# Fitting a nanobody to an AlpA-family regulator

This site posed a mixed chemical problem: nonpolar side chains and exposed backbone carbonyls lay close to charged groups, so a binder had to cover greasy surface without leaving polar atoms unpaired. The target was an AlpA-family transcriptional regulator from an unclassified Bradyrhizobium, possibly a single domain of it. Every structure and binding effect described here was computed, not measured.

Target sequence: MTKLSACQFYTSAEVYAKTPFSEVSQWRLEQAGRFPKRITITQRKIVWRKSEIDAWEADPEGWRAPSAEAAA

Starting nanobody: EVQLQASGGGLVQAGGSLRLSCAASGSTSNILSMAWYRQSPGKERELVAKSRDGITLYADSVKGRFTISNDAAKNTVDLQMNSLKPEDTAVYYCNAWYRTDPSSPFAVSRVWGQGTQVTVSS

The predicted pose of the binder on its target:
Amino acid sequence: MTKLSACQFYTSAEVYAKTPFSEVSQWRLEQAGRFPKRITITQRKIVWRKSEIDAWEADPEGWRAPSAEAAA
Amino acid sequence: EVQLQASGGGLVQAGGSLRLSCAASGSTSNILSMAWYRQSPGKERELVAKSRDGITLYADSVKGRFTISNDAAKNTVDLQMNSLKPEDTAVYYCNAWYRTDPSSPFAVSRVWGQGTQVTVSS
């Protein structure tokens, strides 16, 4: 049985509505680990994890991409 | 820092018009975008209109009826609401994104104004 509302996604239009960045500026921030990375789903659908976007909105200056596997 | 003051709400009959105004103060030269949101009882807050760099975005439910305009010299963003309907009844909030450090492209912050009630009677 699938979990209740575990993880939801935002579309590109929803992310663009929430942020002050151009598409190019946002892409650069994603590569720099300062904005949540997009997820490319099969058939070229692009989404973002809602939990990550919400966390970024709560602390844009402090948000960092996860790098726990690199801590070693 | 940026502070926002919203005004212009009120009670109008269906088909009427209202103009909301949001005035920014503080570090206003650092503002990147300004927007209007609304929230009606039992619903999530939703974007109504956004202005960034002269580019505007509208919710589908308000296209053709609402117009966002901003005056960079006054640091205001206005929402002209025409052909109002009872379903437009909500608390309207303005917000702004602003740059906190001009040397850092990731250094942005968001601020909300106080809500202003718009009530459209049939």

Numbering ran sequentially along each chain, without an antibody scheme. Each mutant was made from, and compared with, the parent sequence, meaning the best design up to that point. Edited residues always belong to the binder, and the residues they touched belong to the target.

## 1. Positions 57 and 106

The first mutant had isoleucine in place of Leu57, which lay against Ala17, and leucine in place of Phe106, which lay against Arg34. With these edits, predicted binding went down sharply. No reliable pose emerged, so it was unclear which of these modest changes in shape mattered.

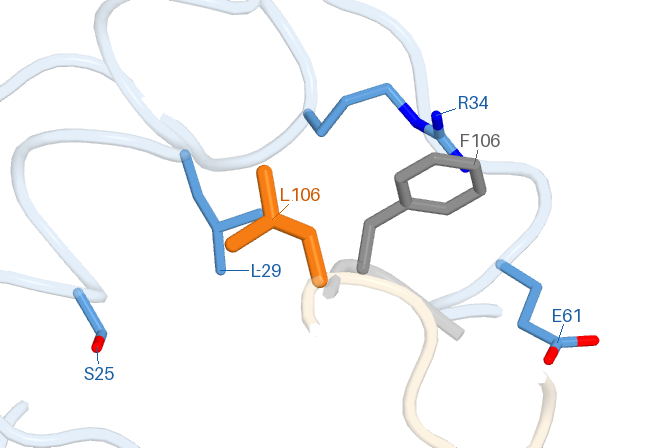
Leucine in place of Phe106 near the target's Leu29, Arg34 and Glu61, with the old side chain gray, the new one orange and target residues blue. Dashes in these pictures mark polar contacts in a single prediction; only those that persist from model to model count as bonds in the text.

## 2. Positions 32, 57, 97 and 106

This mutant had glutamine in place of Leu32, methionine in place of Leu57, tyrosine in place of Trp97 and aspartate in place of Phe106. Leu32 touched Pro20, while Trp97 hydrogen-bonded to the Lys18 backbone and covered Pro20, Trp56 and Pro60. Modelled contact weakened greatly, and the binder could not be placed with confidence. Losing nonpolar cover over Pro20 was one possible cause.

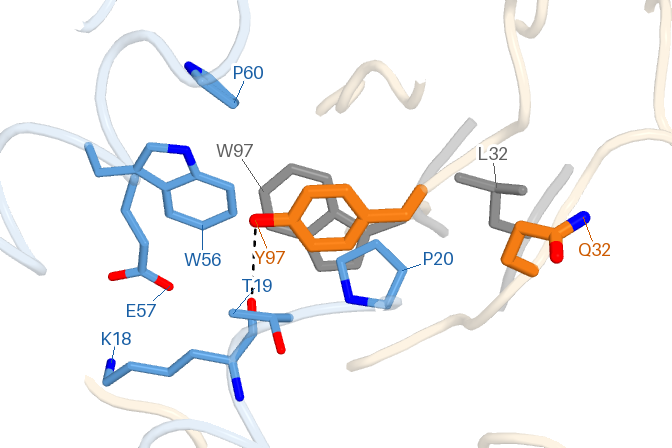
Tyrosine at 97 and glutamine at 32, with the target's Lys18, Pro20, Trp56 and Pro60.

## 3. Positions 32, 52, 97 and 107

The edits were valine in place of Leu32, histidine in place of Arg52, threonine in place of Trp97 and valine in place of Ala107. Arg52 had hydrogen-bonded to Tyr16 and touched Pro20; Ala107 had met Glu61. The predicted complex was much weaker, with no dependable geometry. Shorter side chains may have left Pro20 exposed.

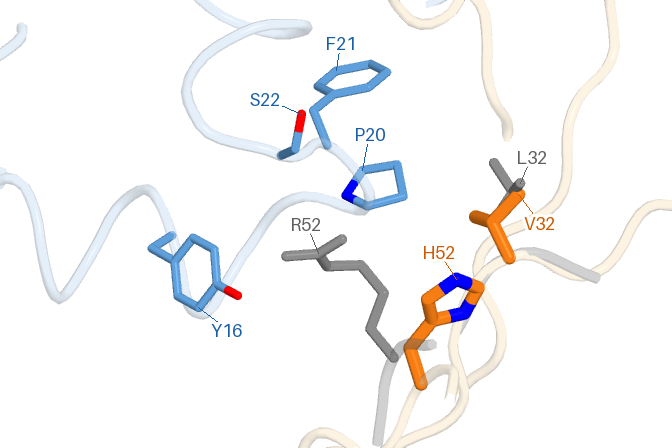
Histidine at 52 and valine at 32, laid onto the parent's pose by the target's Tyr16 and Pro20.

## 4. Positions 57, 100, 106 and 110

The binder took arginine in place of Leu57, serine in place of Thr100, leucine in place of Phe106 and lysine in place of Arg110. Thr100 had hydrogen-bonded to Glu61, and Arg110 had formed a salt bridge with Glu57. Predicted affinity fell.

Lys110 kept the bridge, Arg57 met Tyr16, and Leu106 reached Leu29, Arg34 and Glu61. However, Ser100 let go of Glu61 and the binder's Pro105 left Leu29, losses that perhaps outweighed the gains.

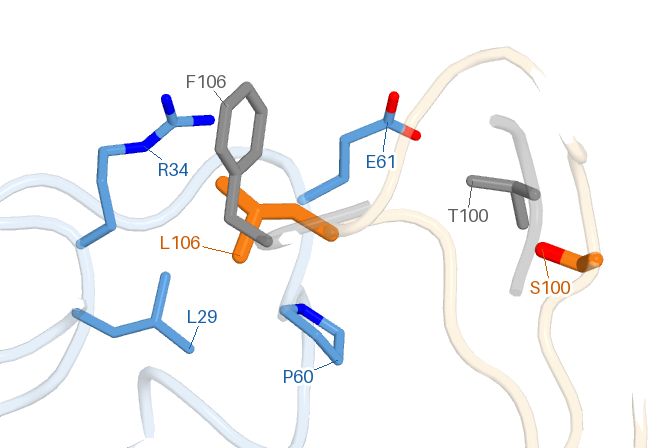
Leucine at 106 and serine at 100, near the target's Leu29, Arg34 and Glu61.

## 5. Positions 33, 97, 108 and 110

Tyrosine went in place of Ser33, Trp97 and Arg110, and lysine in place of Val108. Ser33 had grazed Pro20, and Val108 had rested on Pro20 and Phe21. The computed result was a large loss in affinity, without a credible pose. A charge facing nonpolar rings, the missing indole and the removal of Glu57's partner could each have contributed.

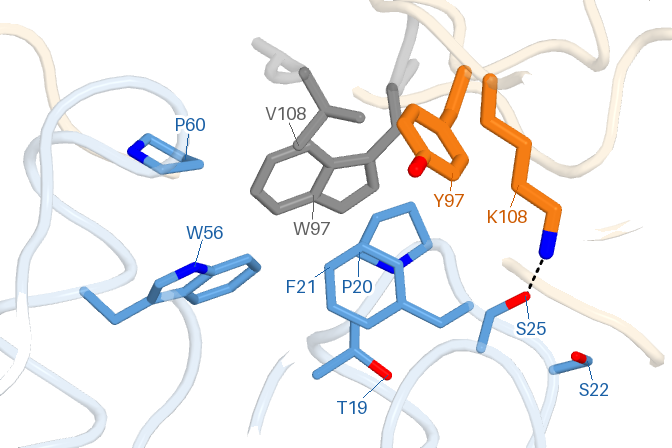
Tyrosine at 97 and lysine at 108, with the target's Pro20, Phe21, Trp56 and Pro60.

## 6. Positions 52 and 105

This mutant had proline in place of Arg52, the partner of Tyr16, and proline's contact with Leu29 was probed by leucine in place of Pro105. Predicted binding went down. Leu105 still touched Leu29, but Pro52 made no lasting contact, which suggested that losing arginine's reach was the main cost.

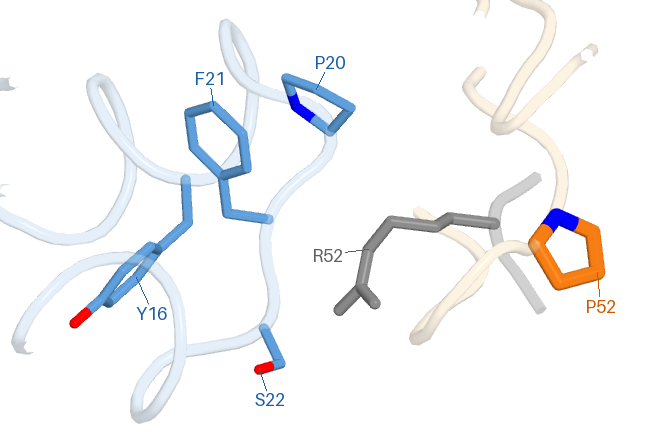
Proline in place of Arg52, beside the target's Tyr16, Pro20, Phe21 and Ser22.

## 7. Positions 32, 52, 57 and 100

The edits were aspartate in place of Leu32, phenylalanine in place of Arg52, arginine in place of Leu57 and valine in place of Thr100. The old residues had touched Tyr16, Ala17, Pro20 and Glu61. Contact was predicted to weaken severely, and no trustworthy pose remained. Neither phenylalanine nor valine could supply the former side-chain hydrogen bonds, and a carboxylate probably suited Pro20 poorly.

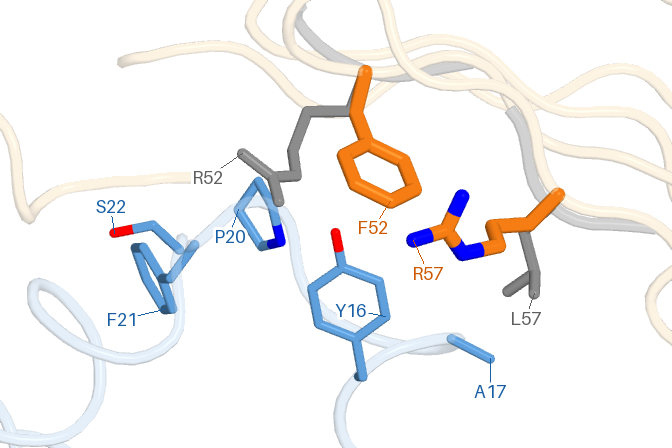
Phenylalanine at 52 and arginine at 57, laid onto the parent's pose near the target's Tyr16, Ala17 and Pro20.

## 8. Positions 106 and 110

This mutant had tryptophan in place of Phe106, the neighbor of Arg34, and lysine in place of Arg110, the partner of Glu57. The modelled complex was tighter, and this became the parent sequence.

Both contacts survived, and the binder's Arg52 also reached Ser22. A broader aromatic face plausibly suited the target's arginine while lysine preserved the salt bridge, although neither edit was tested alone.

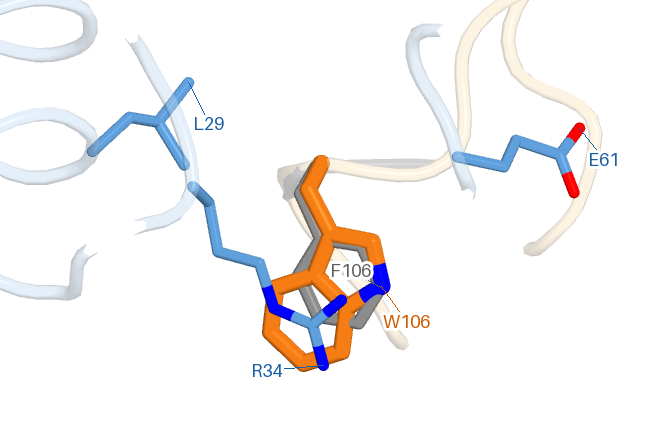
Tryptophan in place of Phe106, with the target's Leu29, Arg34 and Glu61.

## 9. Positions 97 and 108

The binder received isoleucine in place of Trp97 and histidine in place of Val108, both of which had covered Pro20 and Pro60. Its predicted affinity fell steeply, and its placement became uncertain. Isoleucine lacked the indole NH for bonding to the Lys18 backbone, and histidine may have been too polar for this patch.

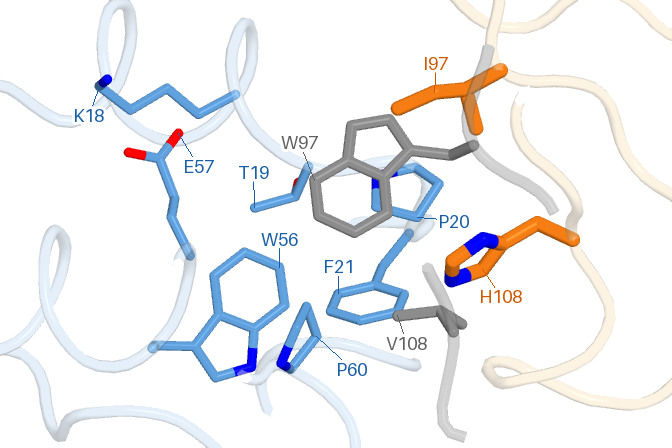
Isoleucine at 97 and histidine at 108, around the target's Lys18, Pro20, Phe21 and Pro60.

## 10. Positions 106 and 110

Tyrosine went in place of Trp106, against Arg34, and arginine in place of Lys110, against Glu57. The prediction was a loss in affinity.

Tyr106 added a hydrogen bond to Arg34 and Arg110 kept the salt bridge, but the binder's Leu47 left Ala17 and its Val108 left Pro60. The extra bond apparently did not make up for looser packing.

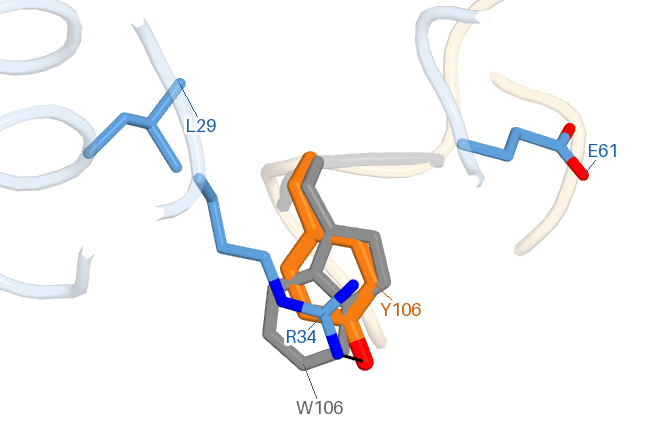
Tyrosine in place of Trp106, near the target's Leu29, Arg34 and Glu61.

## 11. Positions 32, 57, 105 and 109

The edits were arginine in place of Leu32, proline in place of Leu57, leucine in place of Pro105 and asparagine in place of Ser109. The first three had touched Pro20, the Tyr16–Ala17 pair and Leu29 respectively; Ser109 had no regular partner. Predicted binding went down.

Leu105 held Leu29, but Arg32 only brushed Pro20, Asn109 skimmed Pro60 and Glu61, and Pro57 lost contact. Thinner packing on Pro20 was a plausible cost.

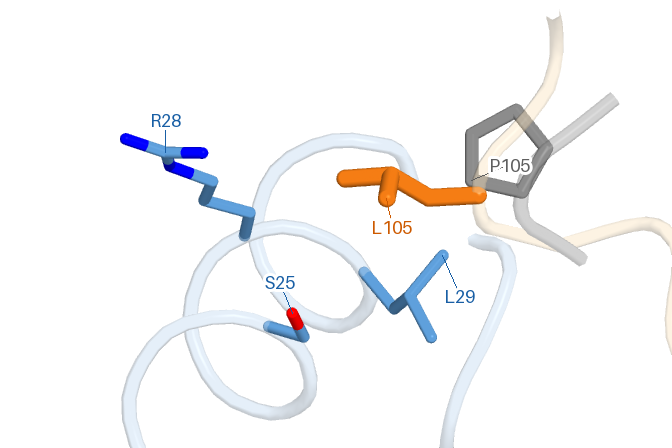
Leucine in place of Pro105, beside the target's Ser25, Arg28 and Leu29.

## 12. Positions 33, 57, 103 and 109

This mutant had threonine in place of both Ser33 and Leu57, tyrosine in place of Ser103 and arginine in place of Ser109. Of these, only Leu57 had made firm contact, with Tyr16 and Ala17. Modelled contact strengthened, and all four edits entered the parent sequence.

Thr33 settled onto Pro20, perhaps through its added methyl group, and Arg109 formed a salt bridge with Glu61. Thr57 and Tyr103 had no steady partners, and the binder's Lys50, Arg52 and Ala107 each shed some packing. The new contacts seemed to outweigh these losses.

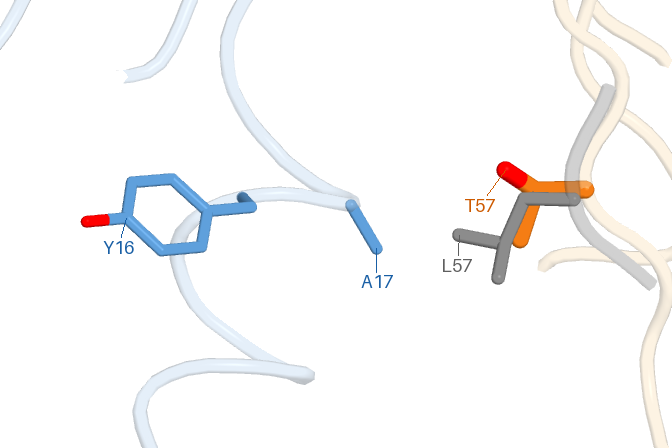
Threonine in place of Leu57, with the target's Tyr16 and Ala17.

## 13. Positions 32, 33, 52 and 109

The edits were glutamine in place of Leu32, isoleucine in place of Thr33, aspartate in place of Arg52 and glutamine in place of Arg109. The old residues had held Pro20, Phe21, Ser22 and Glu61. The computed complex was far weaker.

Ile33 stayed on Pro20, but Gln32 hardly reached it, Asp52 disengaged, and neutral Gln109 gave up the salt bridge. The binder's Lys50 also lost its bond to the Thr19 backbone, so the damage was probably cumulative.

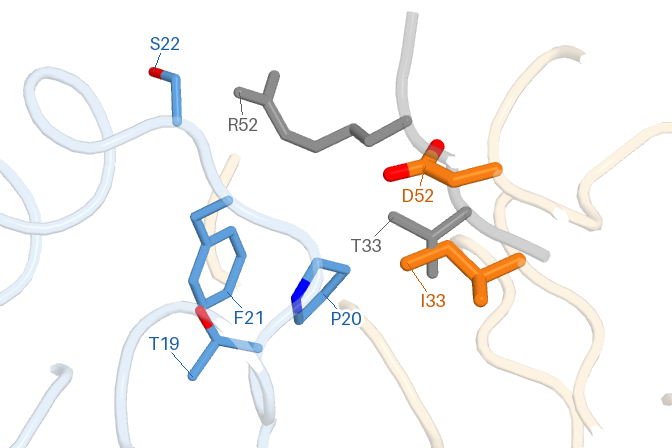
Aspartate at 52 and isoleucine at 33, by the target's Thr19, Pro20, Phe21 and Ser22.

## 14. Positions 97, 106, 108 and 110

The binder took tyrosine in place of Trp97, valine in place of Trp106, aspartate in place of Val108 and asparagine in place of Lys110. These CDR3 residues had spanned the prolines, Leu29, Arg34 and Glu57. Predicted affinity dropped heavily, leaving no convincing pose. Nonpolar cover and a complementary charge were removed together, which likely explained it.

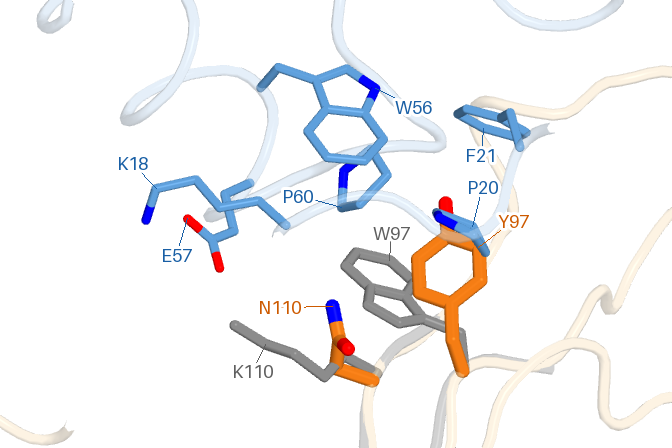
Tyrosine at 97 and asparagine at 110, laid onto the parent's pose near the target's Pro20, Trp56 and Glu57.

## 15. Positions 33, 50, 52 and 106

Tyrosine went in place of Thr33 and Arg52, phenylalanine in place of Lys50 and glutamate in place of Trp106. Lys50 had hydrogen-bonded to the backbone of Tyr16, Ala17 and Thr19. A large loss in affinity was predicted, and the pose was unresolved. Phenylalanine could not replace an ammonium group among those carbonyls, and the added rings may have crowded the Pro20 loop.

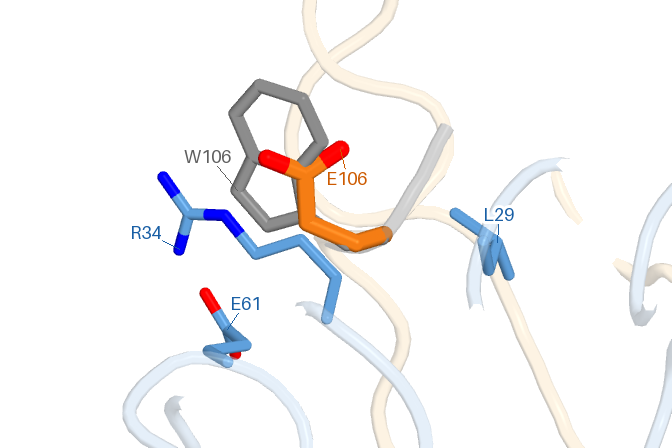
Glutamate in place of Trp106, laid onto the parent's pose by the target's Leu29, Arg34 and Glu61.

## 16. Positions 34 and 53

This mutant had threonine in place of Met34 and glycine in place of Asp53, neither of which had consistently touched the target. Predicted binding stayed about flat, and the parent sequence was retained. The new residues also stayed clear, likely explaining the indifference, though the binder's Trp97 gained contact with Glu57.

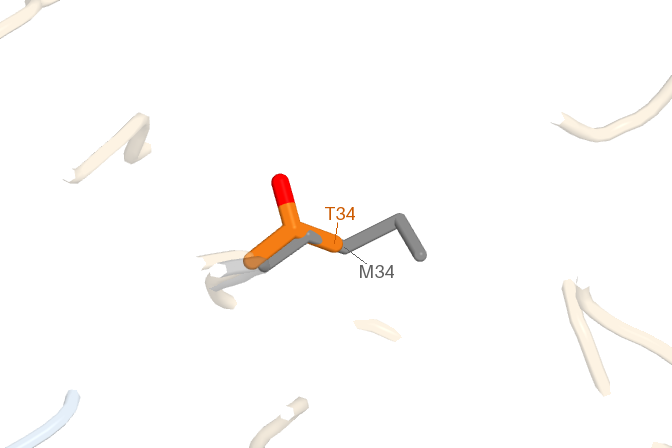
Threonine in place of Met34, with no target residue near enough to draw.

## 17. Positions 55 and 104

The edits were arginine in place of Ile55 and isoleucine in place of Ser104, both without regular target partners. Modelled contact persisted essentially unchanged, so neither was kept. The new side chains found no partners either, and small packing shifts around the target's Glu61 and Leu29 apparently balanced out.

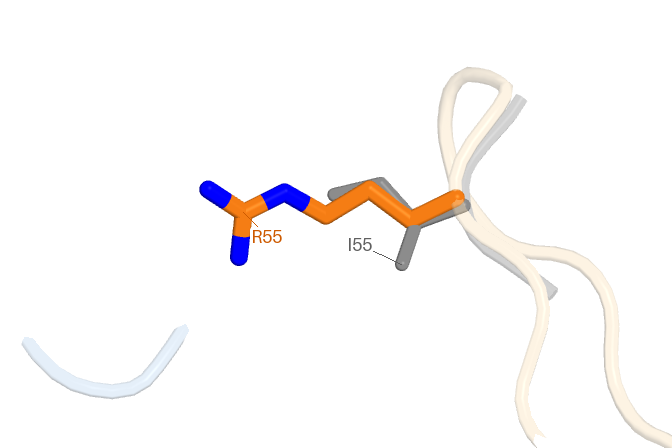
Arginine in place of Ile55, with no target residue close enough to show.

## What the target wanted

The best design was mutant 12, which carried Thr33, Thr57, Tyr103, Trp106, Arg109 and Lys110. Its predicted binding was far better than that of the start, with moderate confidence in the interface.

Final sequence: EVQLQASGGGLVQAGGSLRLSCAASGSTSNILTMAWYRQSPGKERELVAKSRDGITTYADSVKGRFTISNDAAKNTVDLQMNSLKPEDTAVYYCNAWYRTDPYSPWAVRKVWGQGTQVTVSS

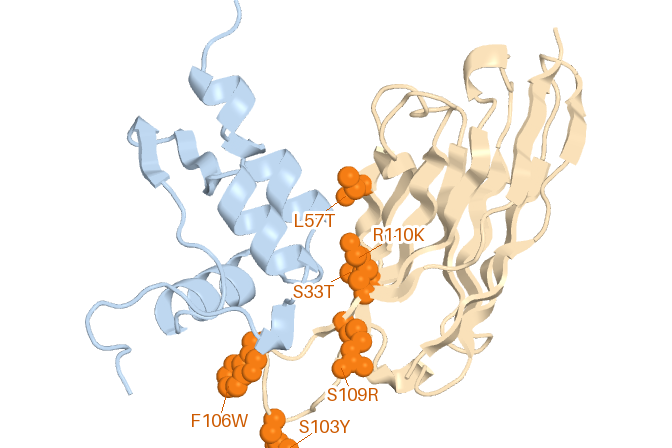
The final complex, with the target pale blue, the binder pale orange and side chains differing from the start as orange spheres.

The predictions favored nonpolar cover over the target's Pro20, supplied by the binder's Leu32, Thr33, Trp97 and Val108. Every mutant lacking Trp97 lost its pose, although that position was never edited alone. They also favored the binder's Lys50 against the backbone of the target's Tyr16, Ala17 and Thr19, and its long Arg52 along Phe21 and Ser22.

At the edges, the preferred binder had Pro105 and a broad aromatic at 106 facing the target's Leu29 and Arg34. It offered positive charges at 109 and 110 to Glu61 and Glu57, and a Thr100 hydroxyl to Glu61. Direct contact from position 57 appeared dispensable.

With the caveat that edits always came in groups, the predictions argued against strongly polar or charged side chains at 32 and 108, against replacing Lys50, Arg52 or Trp97, and against removing the positive charges that faced the target's glutamates.